Client: Which surface of the target does this nanobody cover?

Consultant: A mostly helical face of a bacterial UVR domain-containing protein, where hydrophobic side chains lie among charged ones, many of them arginines.

Client: The target sequence is: MESAIVDLREALRERLAIIHNEDSRRDEVKHIARLRAVSEKIDSLQAALPQPIDPRLKHYLERKSYDKALEYLEANCSGAL

The starting nanobody is: QVQLQESGGGLVQAGGSLRLSCAASGITVSNNLIAWYRQTPGKQRERIAIILDENFADYVDSVKGRFTISRDDAKNTMYLQMNSLIPEDTAVYYCNLIRLSSSSAEQFWGRGTQVTVSS

A model of the two together, with the target as the first chain:
């Protein structure tokens, strides 16, 4: 399995954890900064994905449908992605 | 030029409902963070609702269960449905859009709309 795919899945998990962390949401400036930082990481990892990219994953990432991208990777995350 | 324009404010009796709208131009609501704030005189603007993900919106405790933030991507408009209004909800309401980039979190604001809840 490509480490770029594993790193992308972990970054998407990190984003979801930031979104659902109630304490983080209480400091809106810091929360937005964390979301910006993880979004930048996801953009970089997306750009580093080896070609070809599965069309469904590509579609989700291009639309910034990160919840669907994560669901896709969780369902299809074997060493053989 | 980015513009956000609120509408739907006004005077309503306690227990009533209002739906605020915020039409966006020069920017899309679908790929950005969208939020509603309110401000009473002499106090700081308070974020009361935000959409953080397609399936996740967050609210302050004082409005949770009564207010709903939503958007209509086809109309490029965000909404705040306000139910079971109480006099403490009286404030100027502002829509807010945050565009995240690699180096910044750029904020855009509407001009505000007054909501007055009478007892």
């Amino acid at each position: 399995m490509e480490s770029a795919i594993v790193d992308l899945r972990e970054a998407l998990r990190e984003r979801l954890a930031i979104i659902h962390n109630e304490d983080s949401r209480r400091d809106e400036v810091k929360h937005i900064a964390r979301l910006r930082a993880v979004s930048e990481k996801i953009d970089s990892l997306q750009a580093a994905l080896p070609q070809p990219i599965d069309p469904r994953l590509k579609h989700y990432l291009e639309r910034k449908s990160y919840d669907k991208a994560l669901e896709y990777l969780e369902a299809n995350c074997s060493g053989a992605l | 030029q980015v513009q956000l324009q609120e509408s739907g404010g006004g005077l309503v009796q306690a227990g009533g409902s209002l739906r605020l709208s915020c039409a966006a131009s020069g920017i899309t609501v679908s790929n950005n963070l969208i939020a509603w704030y309110r401000q009473t005189p002499g106090k700081q603007r308070e974020r009361i609702a935000i959409i953080l993900d397609e399936n996740f919106a967050d609210y302050v405790d004082s409005v949770k269960g009564r207010f709903t933030i939503s958007r209509d991507d086809a109309k490029n408009t965000m909404y705040l449905q306000m139910n079971s209004l109480i006099p403490e909800d009286t404030a100027v309401y502002y829509c807010n859009l945050i565009r995240l980039s690699s180096s910044s979190a750029e904020q855009f604001w509407g001009r505000g709309t007054q909501v007055t809840v009478s007892s």

Consultant: Numbering runs sequentially along each chain. The binder's CDR2 covers target Arg15, Ile19, His20, Arg25 and His31, its CDR3 covers target Ile32, Leu35 and Arg36, and its framework meets target Glu28. All structures and outcomes here are computed predictions, untested by experiment. Each trial makes swaps in the parent, the best binder so far.

Client: What does p.Asn31Arg/p.Ser102Thr do?

Consultant: The prediction is essentially unchanged. In CDR1, arginine only grazes target Glu62, Arg63 and Lys64, where asparagine grazes Arg63. In CDR3, threonine keeps serine's backbone hydrogen bond to target Arg36 and adds packing against Glu40, while binder Tyr37 loses its packing on target Glu28. The parent stays.

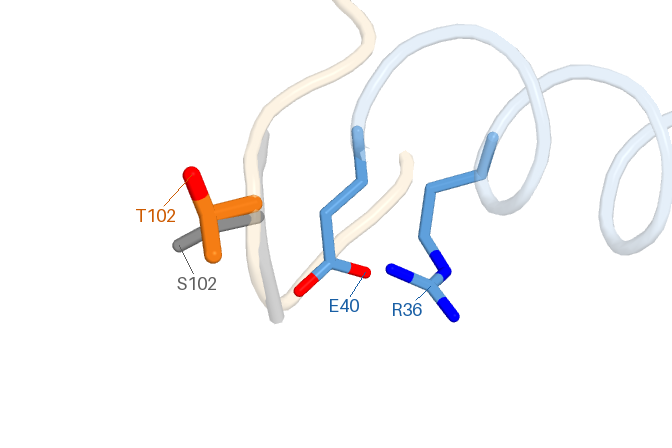
The p.Ser102Thr swap, old side chain gray and new orange, with target Arg36 and Glu40 in blue. Throughout, dashed lines are the polar contacts of just the one model drawn; the description keeps to bonds found in a majority of the models.

Client: And p.Glu54Asp/p.Phe56His, in CDR2?

Consultant: It comes out behind in the prediction. The parent's Phe56 rests on target Ile19, His20 and Arg25, and its Glu54 sits near the like-charged target Asp67. The variant has no reliable pose, so its contacts are unknown.

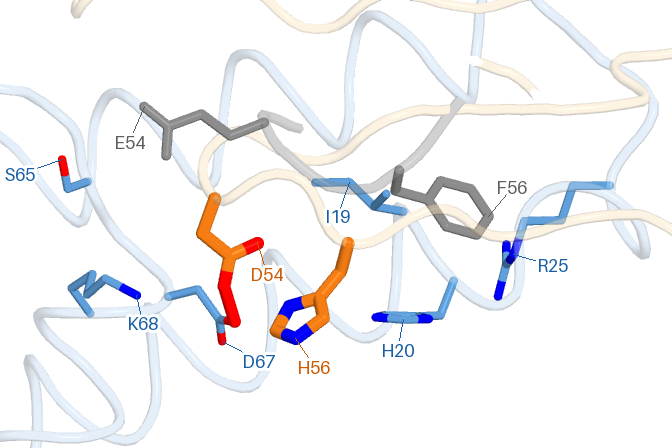
The p.Glu54Asp/p.Phe56His swaps with target Ile19, His20, Arg25 and Asp67.

Client: How about p.Leu100Gly/p.Ser102Arg?

Consultant: This is predicted to weaken binding, and no dependable pose emerges. Glycine removes the side chain lying against target Leu35 and Arg36, while arginine brings positive charge near Arg36. Either could hurt.

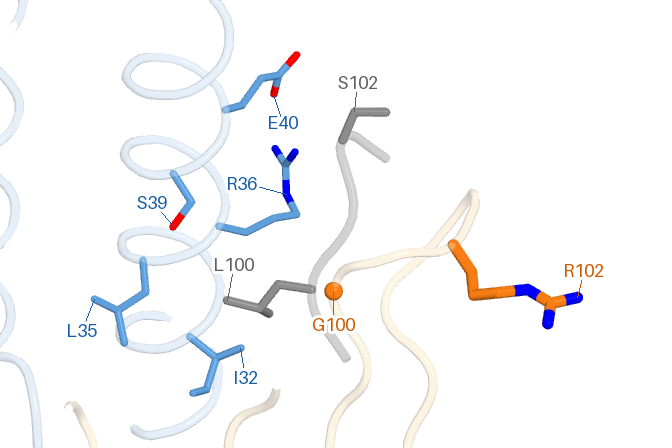
The p.Leu100Gly/p.Ser102Arg swaps, laid onto the parent's pose, with target Leu35 and Arg36.

Client: What happens with p.Asp58Gln/p.Ser103Trp?

Consultant: The predicted effect is negative. Neutral glutamine cannot keep binder Asp58's salt bridge to target Arg25, and tryptophan adds bulk where serine just brushes target Arg36. With the pose uncertain, both are only possible causes.

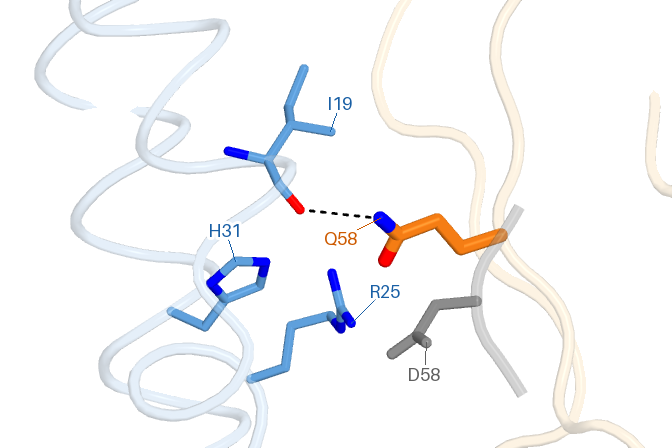
The p.Asp58Gln swap with target Ile19, Arg25 and His31.

Client: And p.Asn55Tyr/p.Phe56Met?

Consultant: The modelled interface deteriorates, leaving no clear placement. Tyrosine enlarges a residue that skims target Asp67, and flexible methionine may cover target Ile19, His20 and Arg25 less well than a flat ring.

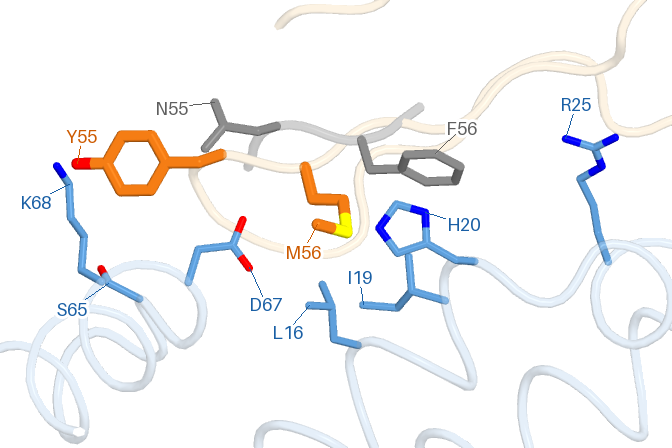
The p.Asn55Tyr/p.Phe56Met swaps with target Ile19, His20, Arg25 and Asp67.

Client: What of p.Phe56Ile/p.Ser102Asp?

Consultant: It is predicted to diminish binding, and its contacts cannot be trusted. Isoleucine stays hydrophobic but gives up the ring over target Ile19, while aspartate puts an acid near target Glu40 as well as Arg36. The starting design remains the parent.

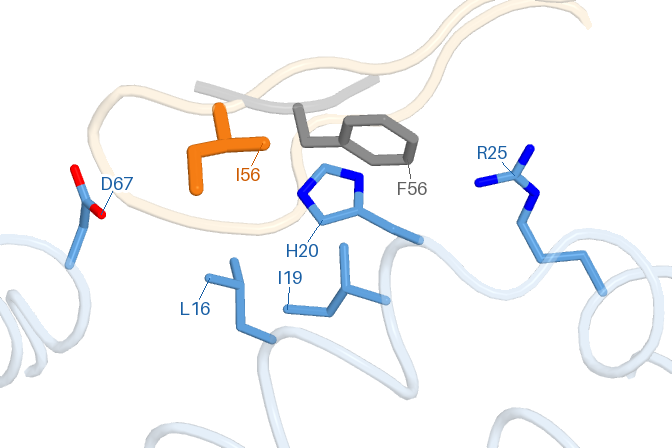
The p.Phe56Ile swap with target Ile19, His20 and Arg25.

Client: How does p.Ser104Gly/p.Ala105Thr fare?

Consultant: The modelled interface improves, and this becomes the parent. In CDR3, glycine grazes target Arg36 as serine does, and threonine adds a faint touch of Arg36 to that of Ile32. In the framework, binder Arg47 gains a salt bridge to target Glu28, while binder Tyr37 loses its packing there. Such small local changes suggest a subtle resettling of the binder.

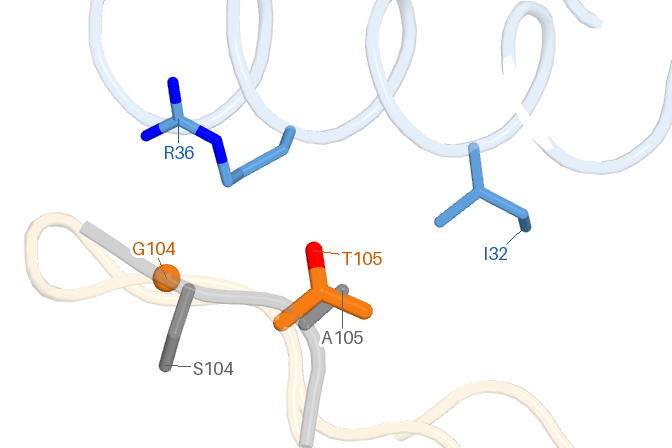
The p.Ser104Gly/p.Ala105Thr swaps with target Ile32 and Arg36.

Client: And p.Phe56His/p.Leu100Phe?

Consultant: It comes out level in the prediction, so the parent stays. Binder Phe100 adds target Ile32 and Ser39 to leucine's contacts. Binder His56 keeps target Ile19 and hydrogen-bonds to His20 but loses Arg25, and neighbouring CDR2 contacts shift. A gain in one loop may offset a loss in the other.

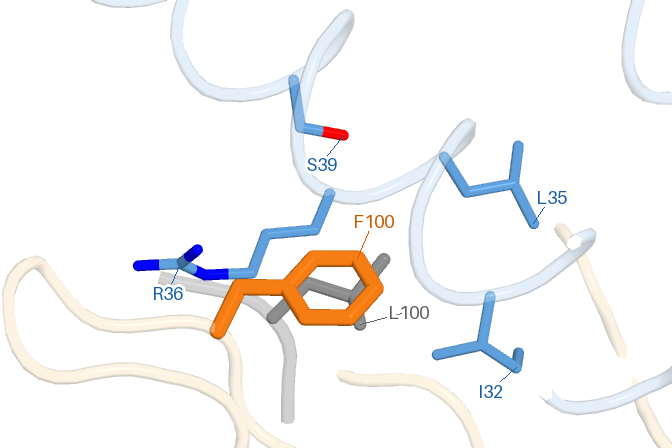
The p.Leu100Phe swap with target Ile32, Leu35, Arg36 and Ser39.

Client: What about p.Asn31Asp/p.Thr105Ala?

Consultant: The predicted effect is strongly negative, with no credible pose. In the parent, Asn31 only brushes target Arg63 and Lys64, and Thr105 brushes target Ile32 and Arg36. These faint contacts do not explain so large a drop.

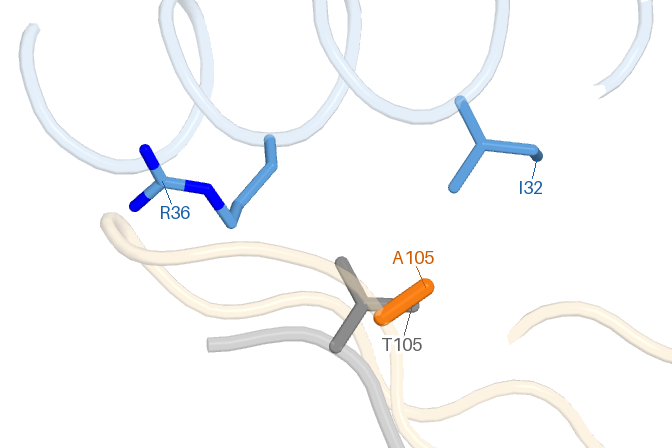
The p.Thr105Ala swap, laid onto the parent's pose, with target Ile32 and Arg36.

Client: And p.Asp58Glu/p.Ser102Leu?

Consultant: It comes out far behind in the prediction and cannot be placed reliably. Glutamate keeps the charge, but its length may spoil the salt bridge to target Arg25. Leucine, replacing a lightly touching serine, may be ill suited to the charged target Arg36 and Glu40.

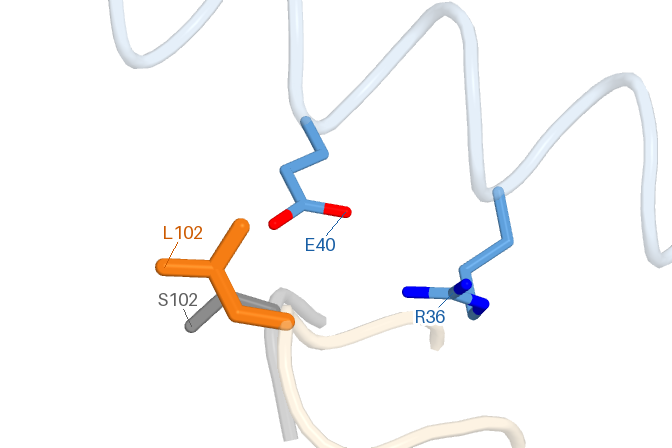
The p.Ser102Leu swap, laid onto the parent's pose, with target Arg36 and Glu40.

Client: What does p.Leu33Phe/p.Gly104Lys do?

Consultant: It is predicted to weaken binding, and the pose is unresolved. CDR1's Leu33 skims target Ile32 and Leu35, where a ring might not fit, and lysine could be repelled by target Arg36.

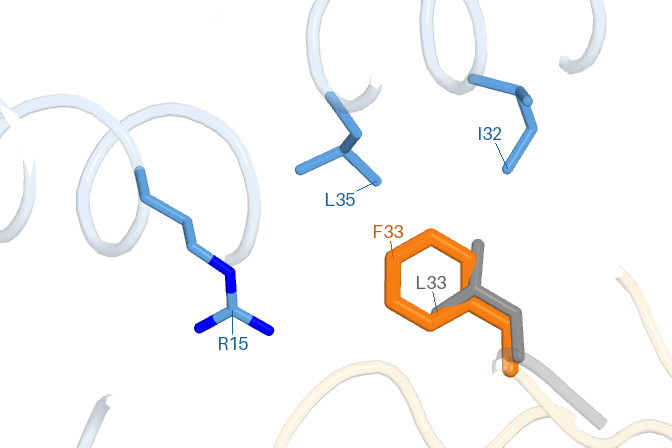
The p.Leu33Phe swap with target Arg15, Ile32 and Leu35.

Client: How about p.Leu52Met/p.Asp53Met?

Consultant: The modelled interface deteriorates sharply, with no trustworthy arrangement. The parent's Leu52 nestles against target Ile19, Arg25 and His31, and its Asp53 forms a salt bridge with target Arg15. The methionines change one residue's shape and remove the other's charge, probably disrupting a central patch.

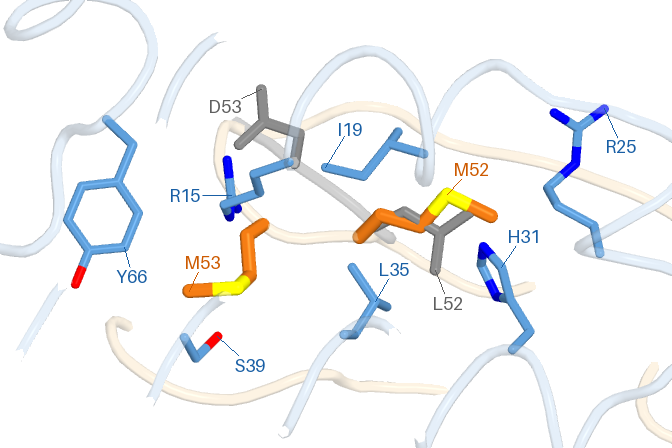
The p.Leu52Met/p.Asp53Met swaps, laid onto the parent's pose, with target Arg15, Ile19, Arg25 and His31.

Client: And p.Thr28Ile/p.Gly104Pro?

Consultant: The predicted effect is neutral, and the parent stays. CDR1 position 28 makes no lasting contact with either side chain. Proline loses glycine's light touch on target Arg36, while binder Thr105 gains a hydrogen bond to that arginine.

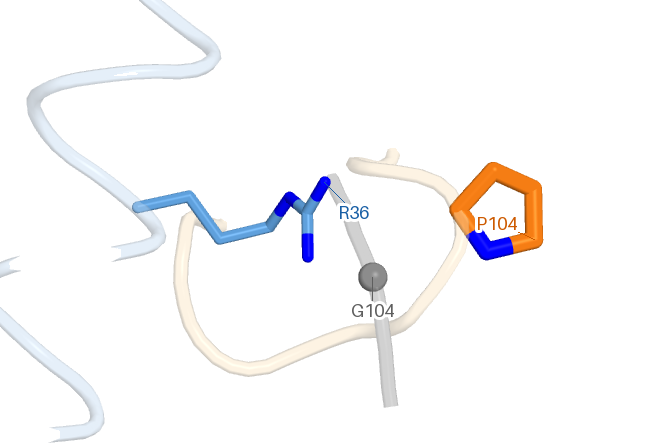
The p.Gly104Pro swap with target Arg36.

Client: What happens with p.Ser30Trp/p.Leu100Phe?

Consultant: The pair is predicted to strengthen binding and is carried forward. In CDR1, tryptophan lies against target Arg63, where serine has no stable contact. Phenylalanine again extends leucine's coverage of target Leu35 and Arg36 to Ile32 and Ser39. Aromatic faces suit arginine and hydrophobic neighbours, so either swap may contribute. Hydrogen bonds also appear from binder Leu52, Glu54 and Gly104 to target Arg15, Ser65 and Arg36, respectively.

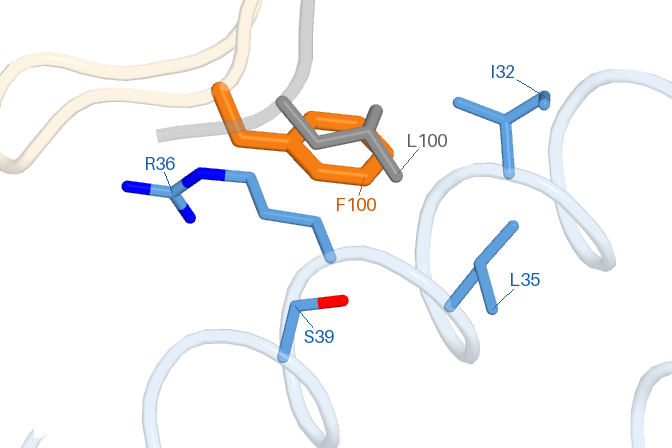
The p.Leu100Phe swap with target Ile32, Leu35, Arg36 and Ser39.

Client: And p.Ser101Thr/p.Gln107Tyr, in CDR3?

Consultant: It comes out ahead in the prediction and becomes the parent. Threonine keeps serine's backbone hydrogen bond to target Arg36, and tyrosine just reaches target Ile32, where glutamine makes no steady contact. The contacts do little to explain the gain.

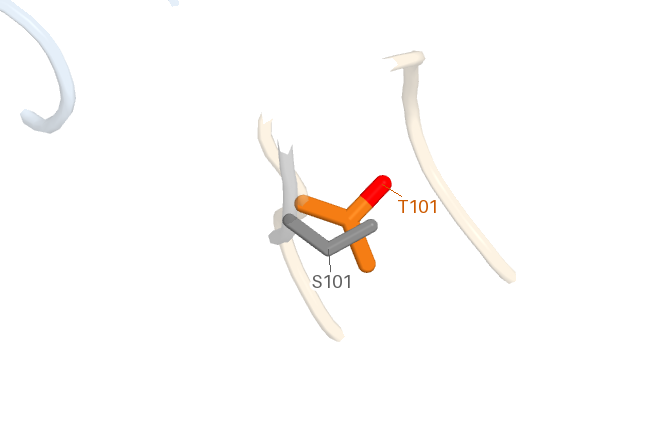
The p.Ser101Thr swap, with no target residue close enough to draw.

Client: What of p.Asn31Gly/p.Glu54Asp?

Consultant: It is predicted to boost binding, and both swaps are kept. Glycine trades asparagine's packing on target Lys64 for light touches of Arg63 and Lys64. Aspartate loses glutamate's hydrogen bond to target Ser65 and packs against Asp67 despite their like charges. Binder Asp53 gains packing on target Asp67, and binder Phe56 on target Ile19, so the shorter residues may let CDR2 sit closer. The earlier setback with p.Glu54Asp may reflect its partner swap or its different parent.

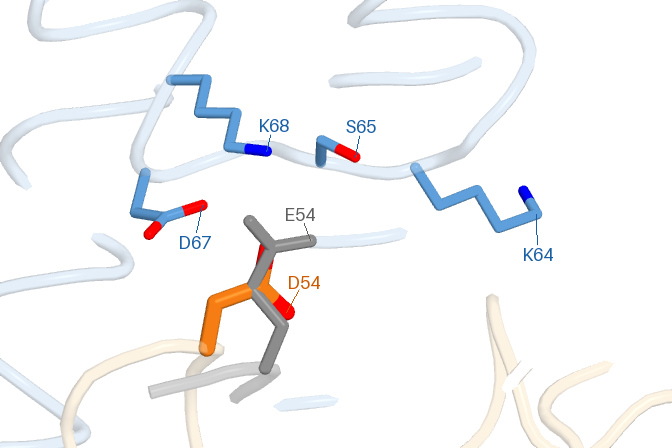
The p.Glu54Asp swap with target Lys64, Ser65, Asp67 and Lys68.

Client: Which design is best overall?

Consultant: The one carrying p.Ser30Trp/p.Asn31Gly/p.Glu54Asp/p.Leu100Phe/p.Ser101Thr/p.Ser104Gly/p.Ala105Thr/p.Gln107Tyr. It comes out far ahead of the start in the prediction, with a confidently modelled interface. Its sequence is: QVQLQESGGGLVQAGGSLRLSCAASGITVWGNLIAWYRQTPGKQRERIAIILDDNFADYVDSVKGRFTISRDDAKNTMYLQMNSLIPEDTAVYYCNLIRFTSSGTEYFWGRGTQVTVSS

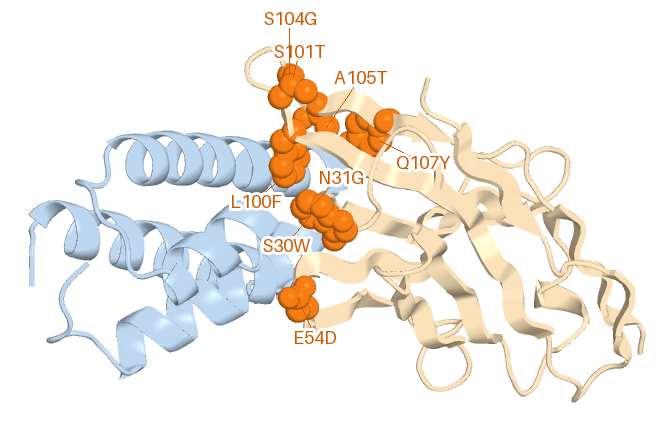
The whole final complex, target pale blue and binder pale orange, with side chains that differ from the start as orange spheres.

Client: So what does this target want from a binder?

Consultant: The predictions favor hydrophobic packing ringed by matched charges. Binder Leu52 and aromatic Phe56 cover the patch around target Ile19, binder Ile98 and Phe100 cover the patch around target Ile32, and binder Trp30 rests on target Arg63. Binder Asp53, Asp58 and framework Asp73 pair with target Arg15, Arg25 and Arg63, respectively, and binder Arg47 with target Glu28. Small residues at binder positions 101, 102 and 104 offer backbone hydrogen bonds to target Arg36.

Because the swaps come in pairs, single-position preferences remain inferences. Still, the predictions favor avoiding non-aromatic residues at binder position 56, glycine at 100, bulky or charged residues at 102, and replacements for Leu52, Asp53 or Asp58.